The target is the ribonuclease P protein component from Fastidiosibacteraceae.

Target sequence: MLRNTLAKENILRGNEISAAFDHIFHKIYTPHFSFLIAEKSDEIPAVGVIIAKKKVKSAVKRNLCRRLIKESFRRHKHLFVGKAVVAIATKSAKSAQKGELWQSLEQFISASEVL

Starting antibody Fv, numbered sequentially along each chain: VH: QVQLQQSGPDVVRPGVSVKISCKGSGYSSDDYLLHWVKQSHAKSLEWIGVILYILDLAKYNQKFKGKAAITVDKSSSTAYLELARLTSEDSAIYYCASEILENGDYYWGQGTSVTVSS VL: DIVLTQSPATLSVTPGDSVSLSCRASQTVYNSVHWYQQKSHESPRLLIKYATRLFSGIPSRFSGSGSGTDFTLSINSVETEDFGMYFCQQAASLQGTFGAGTKLELK

Computed backbone of the complex, before any changes:
Amino acid sequence: MLRNTLAKENILRGNEISAAFDHIFHKIYTPHFSFLIAEKSDEIPAVGVIIAKKKVKSAVKRNLCRRLIKESFRRHKHLFVGKAVVAIATKSAKSAQKGELWQSLEQFISASEVL
Amino acid sequence: QVQLQQSGPDVVRPGVSVKISCKGSGYSSDDYLLHWVKQSHAKSLEWIGVILYILDLAKYNQKFKGKAAITVDKSSSTAYLELARLTSEDSAIYYCASEILENGDYYWGQGTSVTVSS
Amino acid sequence: DIVLTQSPATLSVTPGDSVSLSCRASQTVYNSVHWYQQKSHESPRLLIKYATRLFSGIPSRFSGSGSGTDFTLSINSVETEDFGMYFCQQAASLQGTFGAGTKLELK
Repeated sequence: MLRNTLAKENILRGNEISAAFDHIFHKIYTPHFSFLIAEKSDEIPAVGVIIAKKKVKSAVKRNLCRRLIKESFRRHKHLFVGKAVVAIATKSAKSAQKGELWQSLEQFISASEVL
Repeated sequence: QVQLQQSGPDVVRPGVSVKISCKGSGYSSDDYLLHWVKQSHAKSLEWIGVILYILDLAKYNQKFKGKAAITVDKSSSTAYLELARLTSEDSAIYYCASEILENGDYYWGQGTSVTVSS
Repeated sequence: DIVLTQSPATLSVTPGDSVSLSCRASQTVYNSVHWYQQKSHESPRLLIKYATRLFSGIPSRFSGSGSGTDFTLSINSVETEDFGMYFCQQAASLQGTFGAGTKLELK
């Protein structure tokens, strides 16, 4: 593992998120997050995070979810070479403690080791 | 418990459009994926498309582009499938199905029969 | 596009027989295969999710196995209410793809 950084190229933007849906090949569901995994045309791993305000009303909680998702992705970028990951917070994330959110992310990473 | 109630059967002439409704209840949170599926008299199930509720994003099977339009009314938890320029090949049972993002469970409506007759 | 091939197309059995239904995917779908039962004039009924997980309220005589590209639905000791169509679905992609079905019938 040469580098565990999250550069701009590792973040999906709005139109890239929409385009990723055409290339989804795997879905991973955890209690607090859903993950849609898409093929990319390049080797650069990228993550996009969708958290609807009406589902997670607390800005503090939304920011926590974004940070934990991005941190988990940053530490495990090697699993996602050539992949785009769209992470979607579910309604249950709004009441989850940080440890519970991490447990969902651990499930996601474990399930991703077969990619 | 999620339940999906579809509109009743339609008998229509060729060339017109129909609009099928799918009203959801019992969701514990917003569903992210609402699918439409066609079942012809040959019993095969064909995926028409899906709407991702939070992104206002509909995606279609290429076969149904220009034939099908999927929309949602968020205030009533009702999705719609509009089928244009109907022919006898469009005669089928049309199902809506919710894919729950928390666990991937599927819940199906009861189906809507569309019969296109001359 | 992912193609699901179900075999056999028709399976004629006597109640009490144990049977296996096959679903093969044209590419890996990991464990993202669901199995449905459909009786005449009814909507599909979810039996097995994610290849092996029995859905709530489904009798334990139903079981699922497989991963990757090869999947099996097993019915231990078929009952008369089990006759009907059985579909597999892949849910790995956004486009939920279905097999053509296996008809389970008396005889």

The structures and outcomes below are predictions from a structural model, plausible but never checked by experiment.

## Round 1: VL 92

VL A92→V, in CDR-L3, comes out ahead of the starting design in the prediction. Alanine offers only a backbone hydrogen bond with target H26. Valine packs against H26, and the bond between the backbones now involves target K27. A branched side chain probably suits this spot because it adds nonpolar contact and favors the extended backbone needed to pair with a target strand.

Elsewhere, VH I54 reaches target I88 and the VH S28 backbone bonds to target K91. VH K59 trades its salt bridge with target D22 for a hydrogen bond to that residue's backbone, and VL Y50 leaves target Y29. The V92 design becomes the current lead.

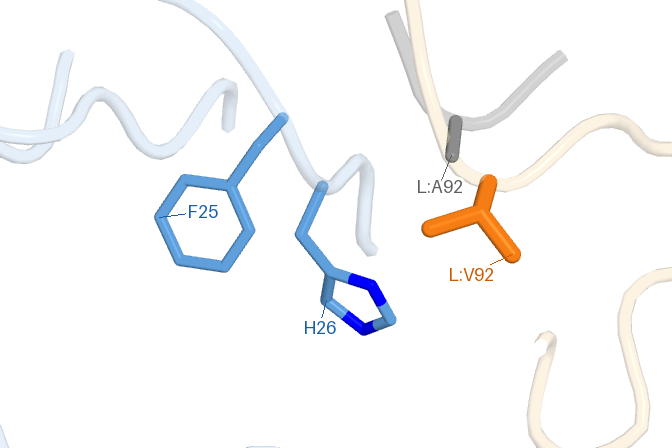
VL A92→V beside target F25 and H26, with the old side chain in gray, the new one in orange and target residues in blue. These views use one predicted model apiece and draw its polar contacts as dashes; a bond that most other predictions lack is treated as absent in the text.

## Round 2: VH 28

VH S28→D, in CDR-H1, leaves predicted binding about the same. Both residues hydrogen-bond to target K91 through their backbone, which needs no particular side chain. Aspartate might seem a natural partner for a lysine, but it forms no salt bridge here. The current lead keeps S28.

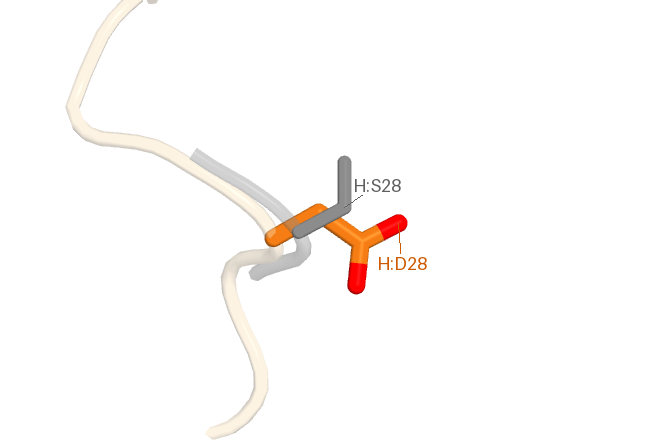
VH S28→D, with no target residue near enough to be drawn.

## Round 3: VH 31 and 52

With VH D31→L in CDR-H1 and VH L52→G in CDR-H2, the design is predicted to bind more weakly. D31 packs on target K55 and forms a salt bridge with it, whereas leucine rests against target I50. L52 packs on target F21, and glycine has no side chain to replace that contact.

The binder shifts on the target. VH I54 and L55 move onto target F21, while VH S28 and S29 lose target K91 and VH D30 loses its salt bridge with target K54. Removing either the charge pair or the hydrophobic contact could explain the decline. Neither substitution is kept.

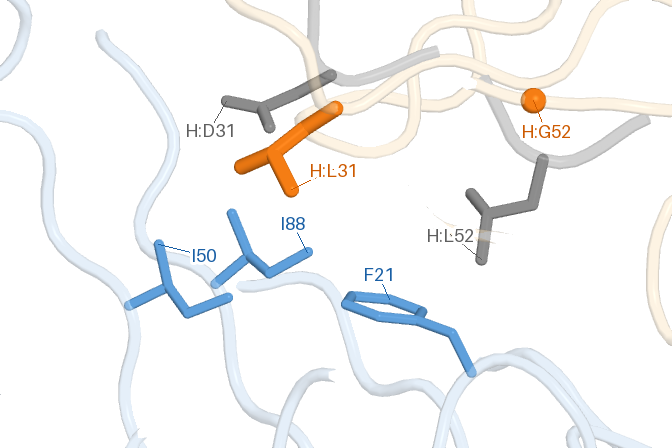
VH D31→L and L52→G with target F21, I50 and I88, the old binder laid onto the new pose.

## Round 4: VL 92

The prediction for VL V92→I is level with the current lead. Isoleucine packs on target H26 and pairs with the backbone of target K27 just as valine does. Both branch close to the backbone, and the extra carbon appears to add nothing useful. V92 stays.

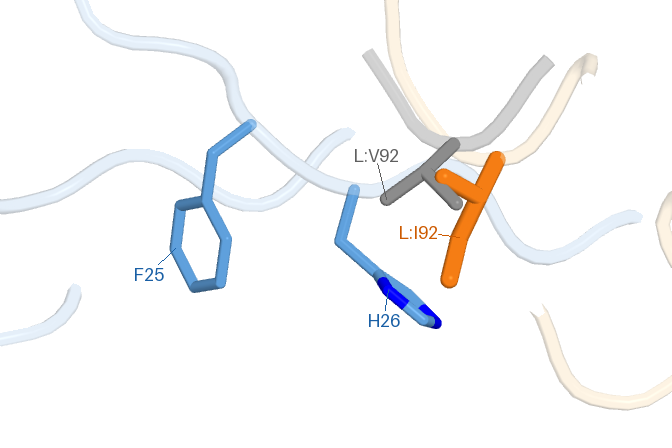
VL V92→I next to target F25 and H26.

## Round 5: VH 54 and VL 93

Combining VH I54→L in CDR-H2 with VL S93→G in CDR-L3 gives a design predicted to bind more tightly. Leucine packs on target I88, as isoleucine does. Glycine gives up serine's contact with target F25 but retains the backbone hydrogen bond to target K27.

No new contact explains the gain. Leucine may fit the hydrophobic surface better, or glycine may let its loop settle more easily against the strand, but the two effects cannot be separated. Both substitutions enter the current lead.

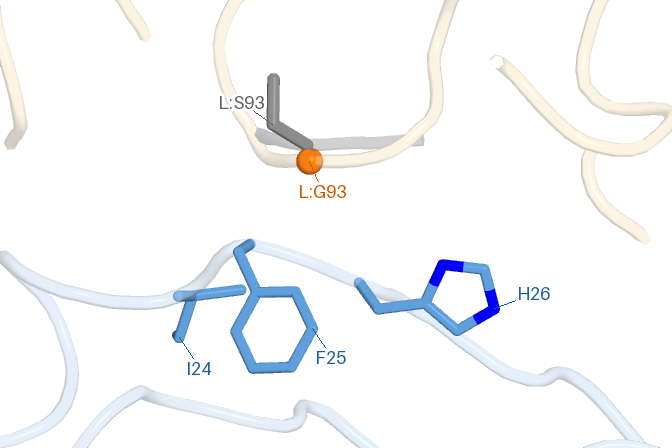
VL S93→G alongside target I24, F25 and H26.

## Round 6: VH 29 and 55

VH S29→I in CDR-H1, together with VH L55→W in CDR-H2, comes out behind in the prediction. Serine lies against target K91, while isoleucine finds no lasting contact. L55 packs on target I50, and tryptophan spreads much further, over target I17, S18, F21, L36, I50 and V86.

That broad coverage comes with losses: VH E99 and L101 stop packing on target Y29, and VH D31 on target K55, although VH E102 gains target T90 and K91. The large ring may disturb how the neighboring loops sit, or the change at VH 29 may be responsible. The current lead is unchanged.

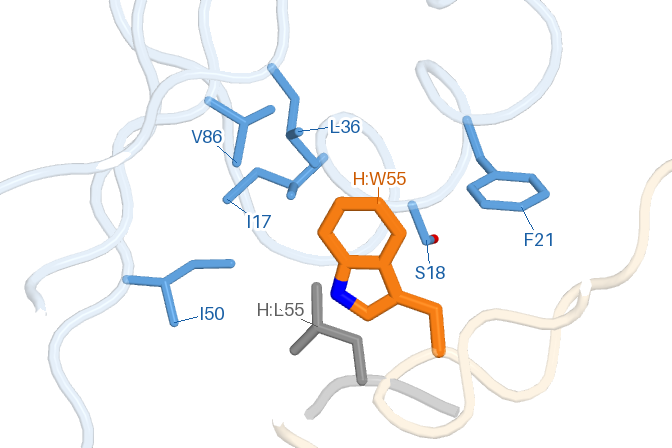
VH L55→W among target I17, S18, F21, L36, I50 and V86.

## Round 7: VH 104

Weaker binding is predicted for VH G104→M, in CDR-H3. Glycine only grazes target Y29, and methionine packs against it. However, VH E99 loses its own packing on that tyrosine and VL Y30 loses target L115. New contacts from VH S29 and E102 evidently do not compensate. The loop may need glycine's small size or backbone freedom to sit well around target Y29, and G104 is retained.

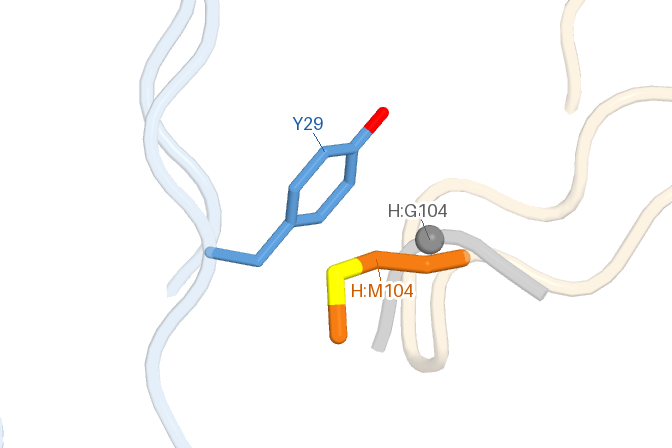
VH G104→M beside target Y29.

## Round 8: VH 100 and VL 96

VH I100→E in CDR-H3 and VL G96→L in CDR-L3 together come out ahead in the prediction. Neither does much at the interface directly. VH 100 just brushes target Y29 before and after, and VL 96 has no persistent target contact in either form.

The differences lie elsewhere. The VH D30 backbone bonds to target K55, VH L54 adds target I50, and VH E102 packs on target T90, while VH D31 stops packing on target K55 and VL Y30 on target V114. The benefit may come from loop positioning, or from added negative charge near a lysine-rich target, and cannot be assigned to either substitution. The current lead takes both.

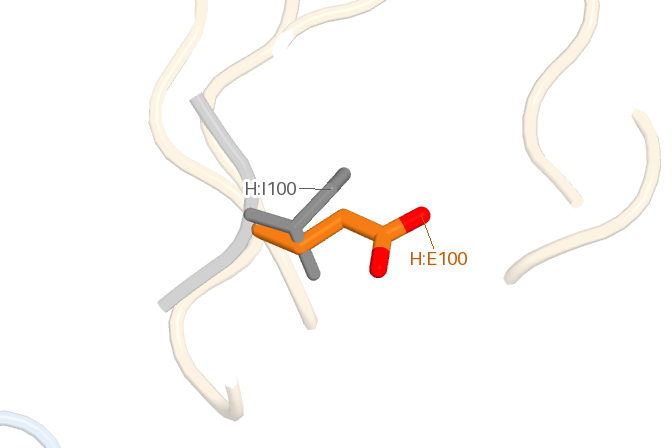
VH I100→E, with no target residue within drawing range.

## Round 9: VH 30 and 55

The pairing of VH D30→E and VH L55→Y is predicted to bind more weakly. Glutamate forms a salt bridge with target K54 in place of the backbone hydrogen bond to target K55. Tyrosine keeps leucine's packing on target I50 and adds a hydrogen bond to target K55.

Meanwhile, VH L54 loses target I50 and I88, and VH E102 loses its hydrogen bond to target S92. Exposed polar contacts compete with water, so the new ones may be worth less than the lost hydrophobic packing. Both substitutions are dropped.

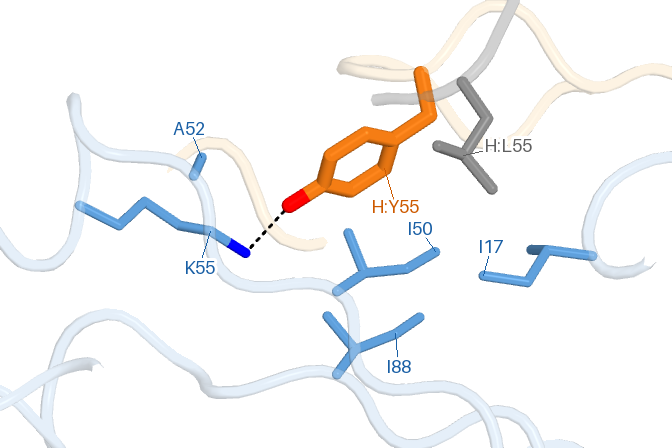
VH L55→Y with target I17, I50, A52, K55 and I88.

## Round 10: VH 103 and 104

VH N103→V with VH G104→D, both in CDR-H3, comes out far behind in the prediction. The original residues each touch target Y29 only lightly. Valine loses that touch, while aspartate presses against the tyrosine. VH D30, L54 and E102 lose contacts with target K55, I50 and S92, respectively.

As in round 7, replacing the glycine adds packing on target Y29 without helping. Asparagine and glycine both suit tight turns, so the pair may distort the loop, and a charge against an aromatic ring could add to the cost. The current lead keeps N103 and G104.

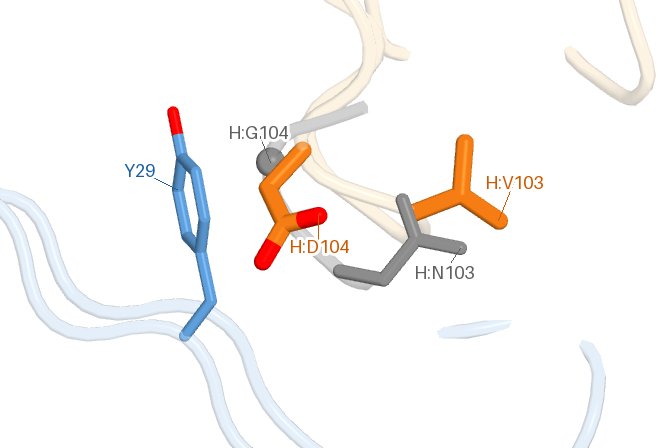
VH N103→V and G104→D near target Y29.

## Round 11: VH 56

VH D56→N, in CDR-H2, makes no appreciable difference to predicted binding. Neither residue holds a contact with the target, so this charge seems to matter little. VL Y30 regains target V114 without evident benefit, and D56 remains.

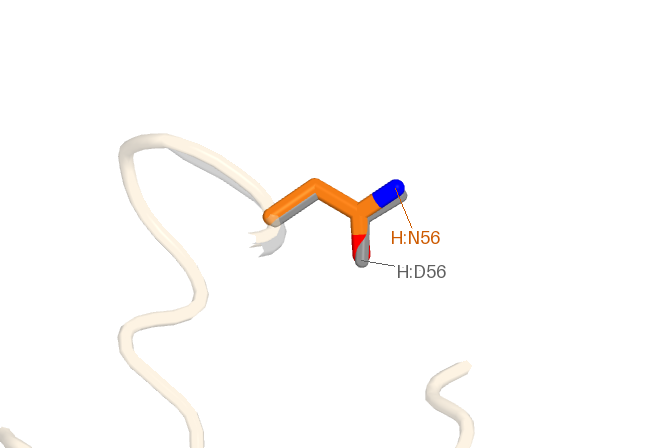
VH D56→N, with no target residue close enough to show.

## Round 12: VL 91

With VL A91→E, in CDR-L3, the design is predicted to bind far more weakly. Glutamate preserves alanine's backbone hydrogen bond to target K27 and adds a salt bridge to the same lysine. Across the interface, though, VH L54 loses target I50 and I88, and VH D30 loses its bond to target K55, despite new contacts from VH S28, L33 and E102.

Target K27 already pairs with VH E99 in the current lead. Fitting another long acidic side chain there may crowd the site and unsettle the VH contacts. A91 stays.

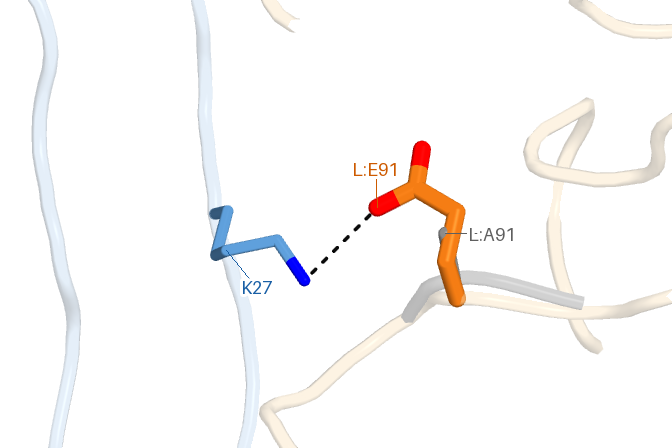
VL A91→E beside target K27.

## Round 13: VH 55 and 106

VH L55→F plus VH Y106→P, the latter in CDR-H3, falls behind in the prediction. Phenylalanine extends leucine's packing from target I50 to target I17. Y106 makes only glancing contact with target K27, which proline loses, and proline also restricts the backbone.

VH L33 and L101 gain packing on target F21 and L36, but VH L54 again leaves target I50 and I88. Tryptophan, tyrosine and phenylalanine at VH 55 each appear in a design with weaker predicted binding. This suggests that rings fit poorly, although each comes with a second substitution. Neither change is carried forward.

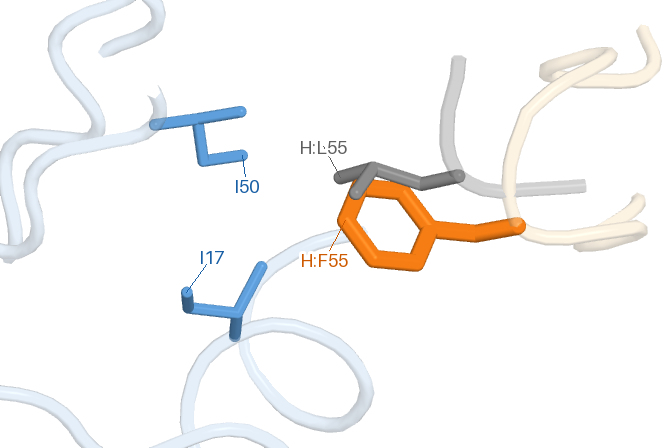
VH L55→F with target I17 and I50.

## Round 14: VL 91

VL A91→D comes out even with the current lead in the prediction. Aspartate keeps the backbone hydrogen bond to target K27 and forms no salt bridge. Negative charge alone therefore seems tolerable here, and the result in round 12 more likely reflects glutamate's length and reach. The current lead retains alanine.

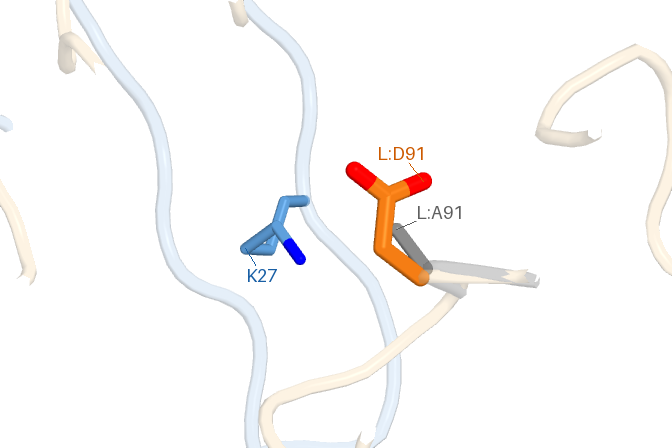
VL A91→D next to target K27.

## Round 15: VH 54 and 104

Together, VH L54→F and VH G104→V are predicted to weaken binding. Phenylalanine covers target I50 and I88 as leucine does, and valine packs on target Y29, which glycine hardly reaches. VH L55 loses target I50, VH D30 loses its bond to target K55, and VH E99 loses its packing on target Y29, as in round 7.

The result agrees with the other replacements of G104, so the phenylalanine's own effect remains unclear. Both substitutions are set aside.

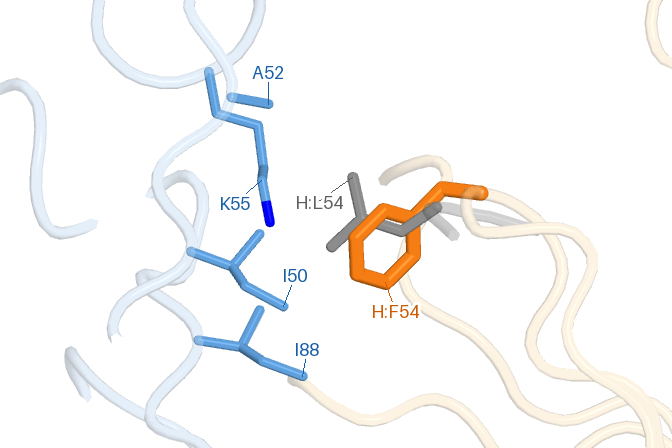
VH L54→F among target I50, A52, K55 and I88.

## The final design

The best design overall is the one from round 8, carrying VH I54→L and I100→E with VL A92→V, S93→G and G96→L. It is predicted to bind far more tightly than the starting design, with a confidently modelled interface.

Final sequence: VH: QVQLQQSGPDVVRPGVSVKISCKGSGYSSDDYLLHWVKQSHAKSLEWIGVILYLLDLAKYNQKFKGKAAITVDKSSSTAYLELARLTSEDSAIYYCASEELENGDYYWGQGTSVTVSS VL: DIVLTQSPATLSVTPGDSVSLSCRASQTVYNSVHWYQQKSHESPRLLIKYATRLFSGIPSRFSGSGSGTDFTLSINSVETEDFGMYFCQQAVGLQLTFGAGTKLELK

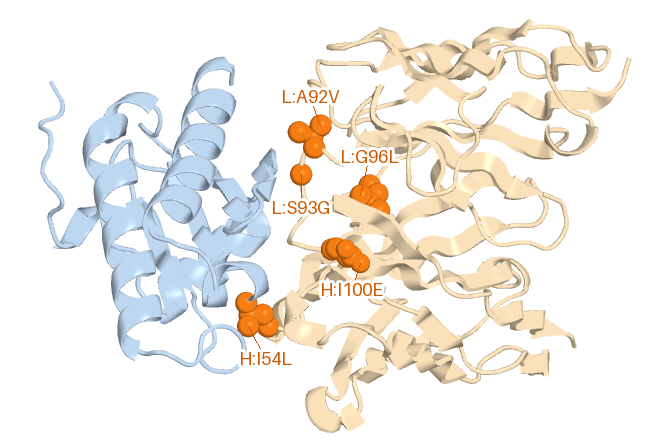
The final complex, with the target in pale blue, the binder in pale orange and side chains that differ from the start as orange spheres.

## What this target wants from a binder

Along the target strand at H26 and K27, the predictions favor backbone hydrogen bonds from VL 91 to 93. That means a short side chain at VL 91, valine or isoleucine at VL 92, and room for glycine at VL 93. VL Y30 packs on target H26 and L115 alongside them.

The hydrophobic surface of target F21, I50 and I88 is best served in these models by leucines, at VH 52, 54, 55 and 57 and VL 94. Acidic residues supply the salt bridges, VH D31 with target K55 and VH E99 with target K27. In CDR-H3, VH E99 and L101 hold target Y29, and VH E102 meets target T90 and S92. VH E100 and VL L96 are favored as a pair, apparently indirectly.

The predictions argue against glutamate at VL 91 and against replacing VH G104. Less certainly, they disfavor aromatic rings at VH 55 and giving up VH D31 and L52 together. An added contact or salt bridge tends not to help when existing packing on target Y29, I50 or I88 is lost with it.